# Antibody variants against a basic surface of an ArsC family reductase

The antibody covered a patch of loops and helices, rich in lysine, arginine and threonine, on an ArsC family reductase from Pseudomonadota. All structures and binding effects described here were computed, and none was measured.

Target: MTVLLYGIPNCDTVKKARTWLDANGVAYTFHDFKKQGVDEAMLRGWLKHVPLATLLNRKGTTWRTLSDADKARAEQEAGAIALMQQSPSLIKRPVLAHDGKVMVGFSADQYAGQF

Starting Fv: VH: EVQLVESGGGLVQPGGSLRLSCAASGFDLSFYEMNWVRQAPGKGLEWVGEILNFEVDFTTHYAESVKGRFTISRDDSKNSLYLQMNSLKTEDTAVYYCARLRYDIGDEADPNYLEQPWGQGTTVTVSS VL: DIVMTQTPLSLSVTPGQPASISCKSSQSLVDSEGDDELNWVLQKPGQSPQRLIYEASNRDSGVPDRFSGSGSGTDFTLKISRVEAEDVGVYYCMQTLKYVTFGQGTKLEIK

Predicted complex (target, then binder):
Amino acid sequence: MTVLLYGIPNCDTVKKARTWLDANGVAYTFHDFKKQGVDEAMLRGWLKHVPLATLLNRKGTTWRTLSDADKARAEQEAGAIALMQQSPSLIKRPVLAHDGKVMVGFSADQYAGQF
Amino acid sequence: EVQLVESGGGLVQPGGSLRLSCAASGFDLSFYEMNWVRQAPGKGLEWVGEILNFEVDFTTHYAESVKGRFTISRDDSKNSLYLQMNSLKTEDTAVYYCARLRYDIGDEADPNYLEQPWGQGTTVTVSS
Amino acid sequence: DIVMTQTPLSLSVTPGQPASISCKSSQSLVDSEGDDELNWVLQKPGQSPQRLIYEASNRDSGVPDRFSGSGSGTDFTLKISRVEAEDVGVYYCMQTLKYVTFGQGTKLEIK
Repeated sequence: MTVLLYGIPNCDTVKKARTWLDANGVAYTFHDFKKQGVDEAMLRGWLKHVPLATLLNRKGTTWRTLSDADKARAEQEAGAIALMQQSPSLIKRPVLAHDGKVMVGFSADQYAGQF
Repeated sequence: EVQLVESGGGLVQPGGSLRLSCAASGFDLSFYEMNWVRQAPGKGLEWVGEILNFEVDFTTHYAESVKGRFTISRDDSKNSLYLQMNSLKTEDTAVYYCARLRYDIGDEADPNYLEQPWGQGTTVTVSS
Repeated sequence: DIVMTQTPLSLSVTPGQPASISCKSSQSLVDSEGDDELNWVLQKPGQSPQRLIYEASNRDSGVPDRFSGSGSGTDFTLKISRVEAEDVGVYYCMQTLKYVTFGQGTKLEIK
């Protein structure tokens, strides 16, 4: 029954997801990556449901500023988890966890299918 | 609607200074990398510099032709971008555009609908 | 710095005829996701630039299907299958892999 939404507040996709949840009467708990952090158990839990390529942002500003060595570390799950803990902006957002399902990003159609 | 509006252009003597402004609306500037691009009369587009987003503390980079003379800054309370131009040269005469030129999948909705706005441009003339 | 080289620098085309513009980069534009960070931008007379094509081959919303982009790595092409009067302007390729660099521009005119 618990709906968990994770991300960075005020980014466009997170705002769209929160707006959709509010407009559709879905109660949720928001987890702020920057304020509350991201631990390894959280990341490994999501990776049981979605591929690393779905969760790890390899096109954004943080990724482009990483060294070649750090980018190479991210080819392995353990290295990617360490980088996402250190720099939560590397996690695609929002993450929605509900009823043992995990979705990454926002799509009104997919959210409507979930609820 | 996503929009960028430049202002602050004008006539200035060589060695002078000028500050350009770029007001953003329809999106939060802090989540995006922003760019200044210029176009000298009858010439092509030339990248001036960038200011990155909050993820990397708004790091800036500049083209060699302006490095040390131009500074990009922002004021998040006004959702505005600035270009401070010092030690101006006649070669700096151009129309100056602010633009959002990159997509960041982590911070955006469906990328097929993301616009890459350019402002209308503001003219800087450096002449004695 | 990544250097972008466009050819030709000028085209004069009869309406209804095809046009083709080449862009070459000094190094590969492929990003970590395997996408080419190559864009095509049009500046119509008296207007601000506007993007037509992103990631080498994807048309922006509202861009007619007579515009197509192709190529990968270092060699890219923009094609207009049937040039119309509204297509006049200067076309730039623009890389966004490392900072931003423009080609010299290709001026398209109607004969």

Antibody residues carry H: for the heavy chain or L: for the light chain, and target residues have no prefix. Numbering is sequential along each chain.

## 1. H:V56N

Due to H:V56N, the predicted interaction was severely undermined. The CDR-H2 valine had rested against T61 and T65. Asparagine gave up T65 and hydrogen-bonded to T62, while H:N53 lost its hold on T61, suggesting that the new bond came at a neighbour's expense.

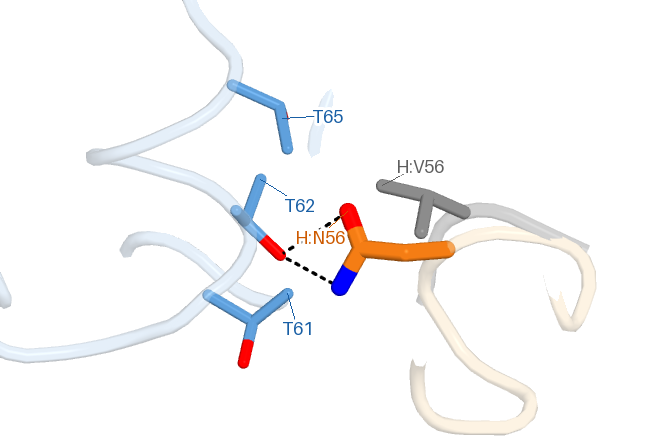
H:V56N beside T61, T62 and T65, with the old side chain gray, the new one orange and target residues blue. In every panel, a dashed line is a polar contact in that particular model; the description keeps to bonds found in a majority of the models.

## 2. H:E33Y, H:N53H and L:E33W

If H:E33Y, H:N53H and L:E33W were made, binding would probably be badly compromised. Both heavy-chain residues had hydrogen-bonded to T61, and salt bridges had joined H:E33 to R64 and L:E33 to R58. Bulky rings may suit these polar sites poorly, but the variant could not be placed reliably.

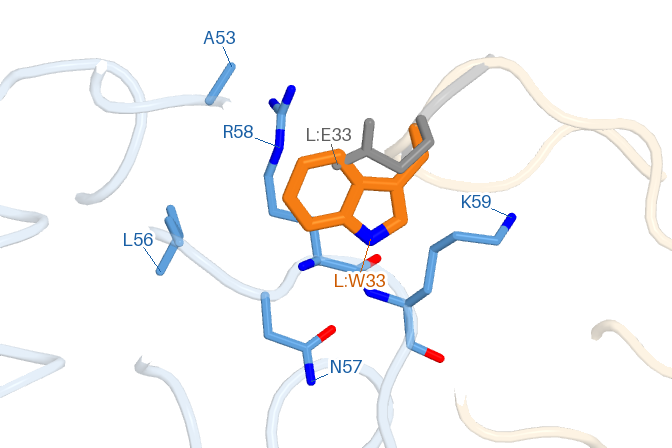
L:E33W near R58 and K59, overlaid on the earlier design's pose.

## 3. H:F54M

Introduced into the starting design, H:F54M produced a large loss in predicted binding. The CDR-H2 ring had leaned on I8, whereas methionine found no lasting partner. H:E55 also lost its R93 salt bridge, so the rigid ring may have helped position the loop.

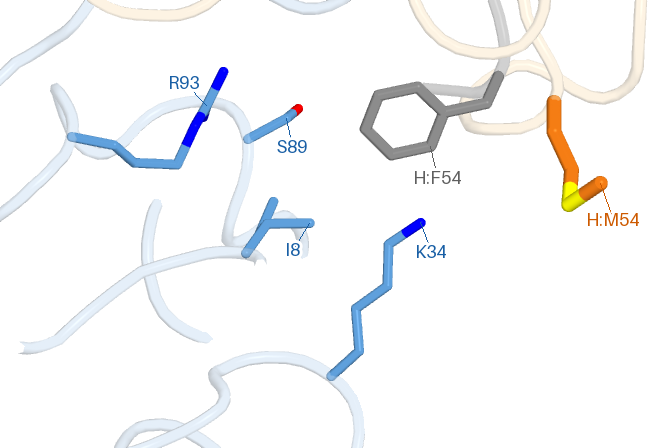
H:F54M with I8, K34, S89 and R93.

## 4. H:G106Q

The H:G106Q variant was set against the starting design, and its predicted binding was superior. Glycine in CDR-H3 had offered only a backbone hydrogen bond to R93. Glutamine lay along K92 and R93 and bonded to the backbones of I91 and R93, probably helped by its reach and polar amide. The substitution was kept.

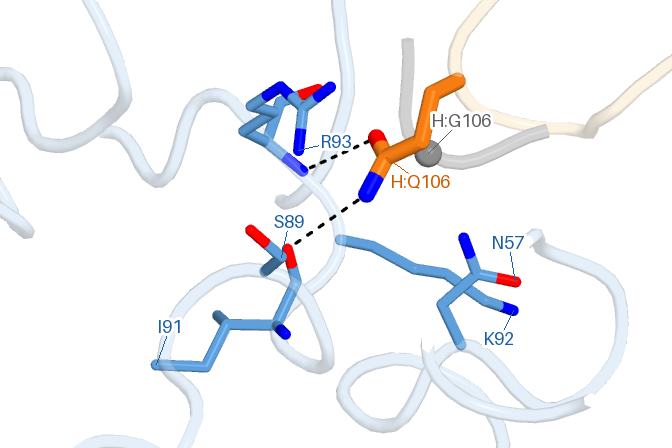
H:G106Q with I91, K92 and R93.

## 5. H:F31L, H:L52Y and L:D31N

With H:F31L, H:L52Y and L:D31N, the modelled interaction was greatly weakened. Leucine traded N10 for I8 and tyrosine reached T65, but the neutral L:N31 lost the salt bridge to K59. The pose shifted, and H:N53 came off T61. Either lost charge or added bulk could have contributed.

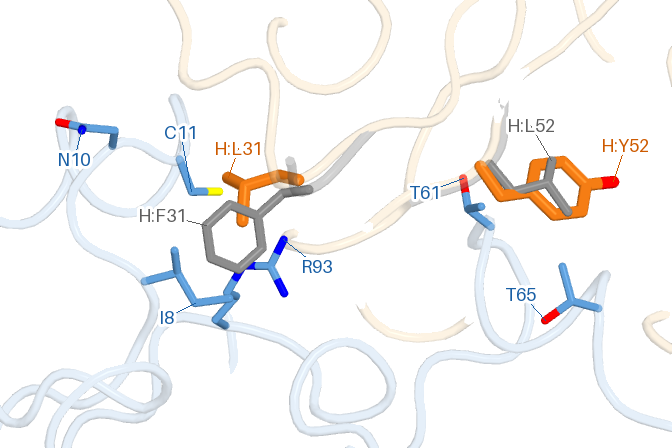
H:F31L and H:L52Y near I8, C11, T61 and T65, with the old binder overlaid on the new pose.

## 6. H:D28S, H:E55D and H:D107N

Making H:D28S, H:E55D and H:D107N was expected to improve binding. The shorter H:D55 in CDR-H2 kept the R93 salt bridge but released T62. H:S28 stayed clear of the target, H:N107 grazed T13, and H:Y103 gained contacts with K59 and R64. No single substitution could be credited, and all three were carried forward.

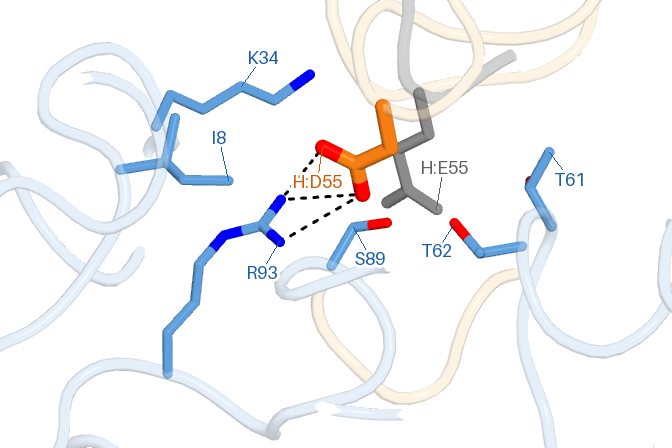
H:E55D with T62, S89 and R93.

## 7. H:D110G

Introduced into the best design so far, H:D110G caused a steep drop in predicted binding. The aspartate had only brushed D12 and K16, so its own contacts explained little. Glycine may have loosened CDR-H3, since H:Y103 and H:I105 lost their backbone hydrogen bonds to R64 and K59, respectively.

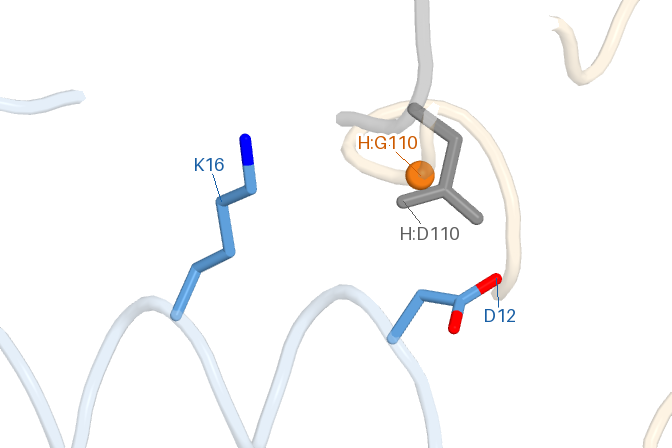
H:D110G with D12 and K16.

## 8. H:D110S, L:D35L and L:E55D

Compared with the best design so far, the variant with H:D110S, L:D35L and L:E55D was inferior in predicted binding. Serine stayed at the margin, as aspartate had. Both light-chain positions lost their salt bridges to K59, plausibly because leucine had no charge and aspartate too little reach.

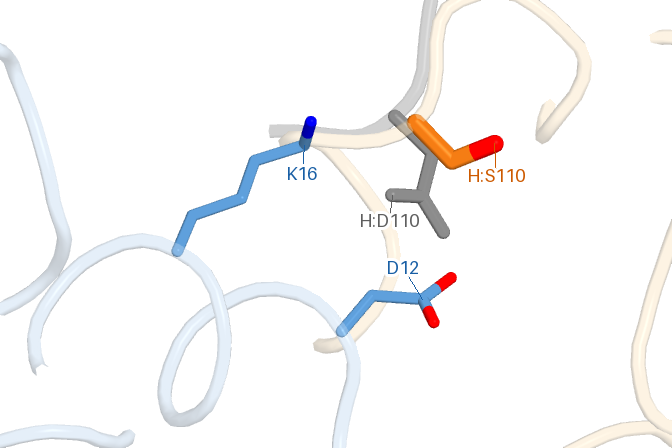
H:D110S with D12 and K16.

## 9. H:D104Y

Owing to H:D104Y, the computed interaction was sharply weakened. This CDR-H3 aspartate had sat against G60 while hydrogen-bonding to N57 and the T61 backbone. Tyrosine kept only the G60 contact, and the flanking residues lost backbone bonds. The site apparently suited a compact hydrogen-bond acceptor.

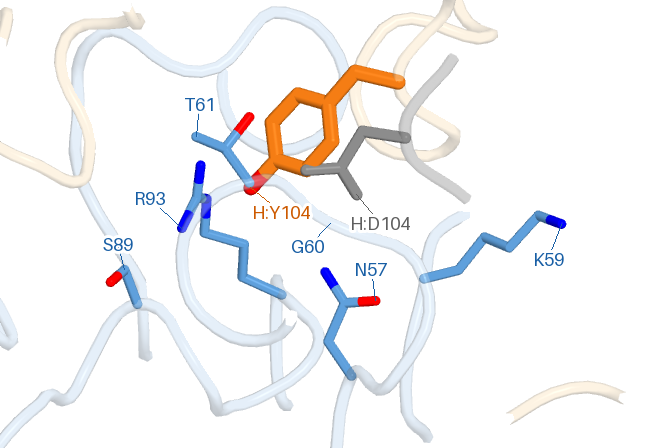
H:D104Y with N57, G60 and T61.

## 10. H:E33H, H:N53Y and L:D35E

Were H:E33H, H:N53Y and L:D35E introduced, binding would be expected to suffer greatly. The original residues had engaged T61, R64 and K59, and the variant gave no trustworthy pose. As in variant 2, rings replaced H:E33 and H:N53, which cast suspicion on that pair without isolating either.

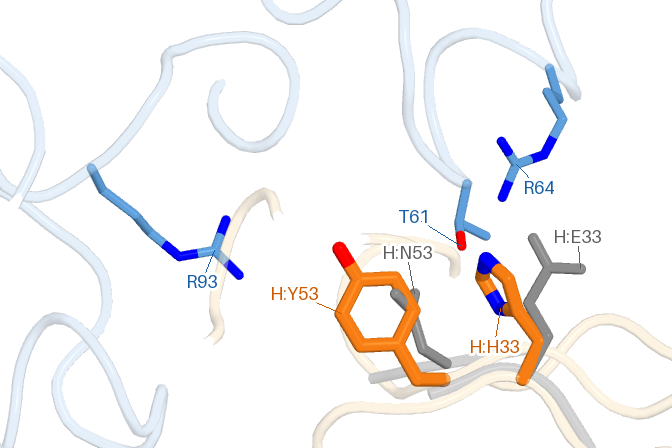
H:E33H and H:N53Y near T61, R64 and R93, overlaid on the earlier design's pose.

## 11. H:Q106E, H:A109Y and L:E37D

Added to the best design so far, H:Q106E, H:A109Y and L:E37D produced a large predicted loss in binding. Glutamate formed a salt bridge with R93, tyrosine reached the target's G105 and F106, and L:D37 still paired with K59. The cost may have lain elsewhere in CDR-H3, where H:Y103 and H:I105 again lost their backbone bonds.

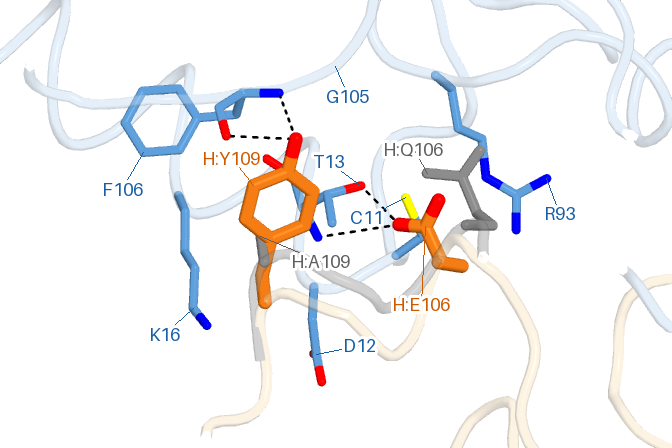
H:Q106E and H:A109Y with the target's T13, R93, G105 and F106.

## 12. L:S32V

The L:S32V variant was indistinguishable in predicted binding from the best design so far. Valine in CDR-L1 replaced hydrogen bonds to R58 and W63 with packing against the same residues, apparently an even trade. Serine was retained.

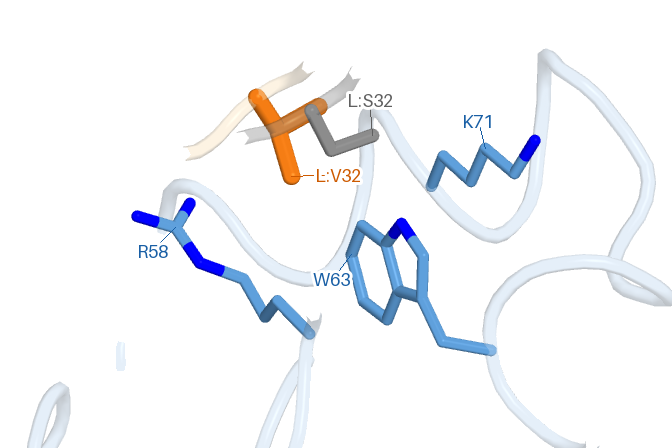
L:S32V with R58, W63 and K71.

## 13. H:S28H, H:F31Q and H:I105R

Through H:S28H, H:F31Q and H:I105R, the predicted interaction was reinforced. In CDR-H1, histidine hydrogen-bonded to D12, which serine had not reached. Glutamine bonded to the N10 and D12 backbones, where phenylalanine had simply rested on N10 and C11. Arginine preserved isoleucine's contacts with K59, though L:E33 lost its R58 salt bridge. The new hydrogen bonds offered a plausible explanation, but the substitutions were tested together, and all were kept.

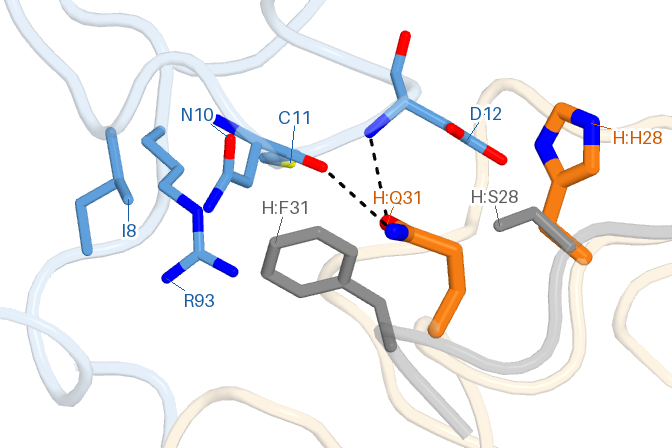
H:F31Q and H:S28H with N10, C11 and D12.

## 14. L:S32D

If L:S32D were made, predicted binding would be essentially unchanged. Aspartate kept serine's contacts with W63 and added a salt bridge to K71, perhaps offset by the cost of shedding water. It was not adopted.

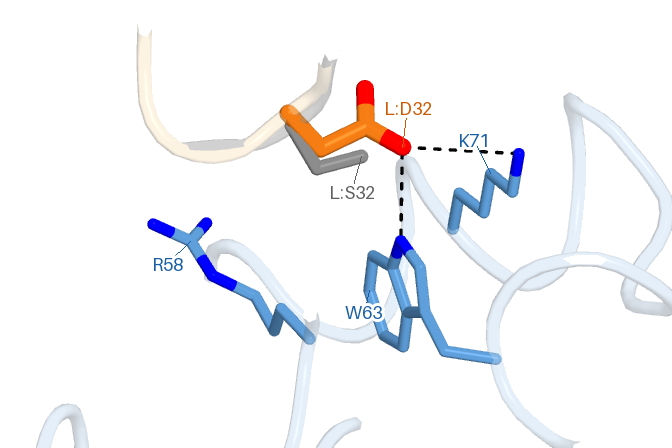
L:S32D with R58, W63 and K71.

## What the predictions favored

Variant 13 was the best overall, with far better predicted binding than the start. It differed from the start by H:D28H, H:F31Q, H:E55D, H:I105R, H:G106Q and H:D107N.

Final Fv: VH: EVQLVESGGGLVQPGGSLRLSCAASGFHLSQYEMNWVRQAPGKGLEWVGEILNFDVDFTTHYAESVKGRFTISRDDSKNSLYLQMNSLKTEDTAVYYCARLRYDRQNEADPNYLEQPWGQGTTVTVSS VL: DIVMTQTPLSLSVTPGQPASISCKSSQSLVDSEGDDELNWVLQKPGQSPQRLIYEASNRDSGVPDRFSGSGSGTDFTLKISRVEAEDVGVYYCMQTLKYVTFGQGTKLEIK

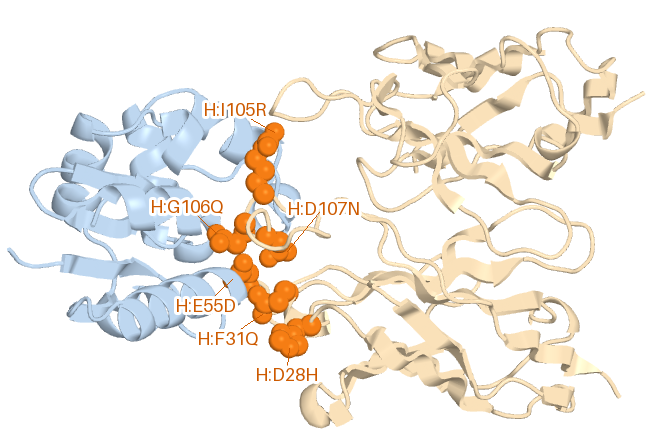
The final complex, with the target pale blue, the binder pale orange and side chains that differ from the start as orange spheres.

The predictions favored acids within reach of the target's basic residues: L:D31, L:D35, L:E37 and L:E55 around K59, H:E33 at R64, H:D55 at R93 and H:E108 at K92. Around T61, they favored the compact polar H:N53 and H:D104 alongside the nonpolar H:V56, while I8 suited the aromatic H:F54. Glutamines at H:31 and H:106 reached the target's backbone and H:H28 bonded to D12, although only H:Q106 was shown to help on its own. L:32 tolerated small side chains, whether polar, nonpolar or acidic.

The same predictions argued against removing the acids around K59, putting rings at H:33, H:53 or H:104, and placing glycine at H:110. New contacts did not rescue variants that lost the H:N53 bond to T61 or the CDR-H3 backbone bonds to K59 and R64.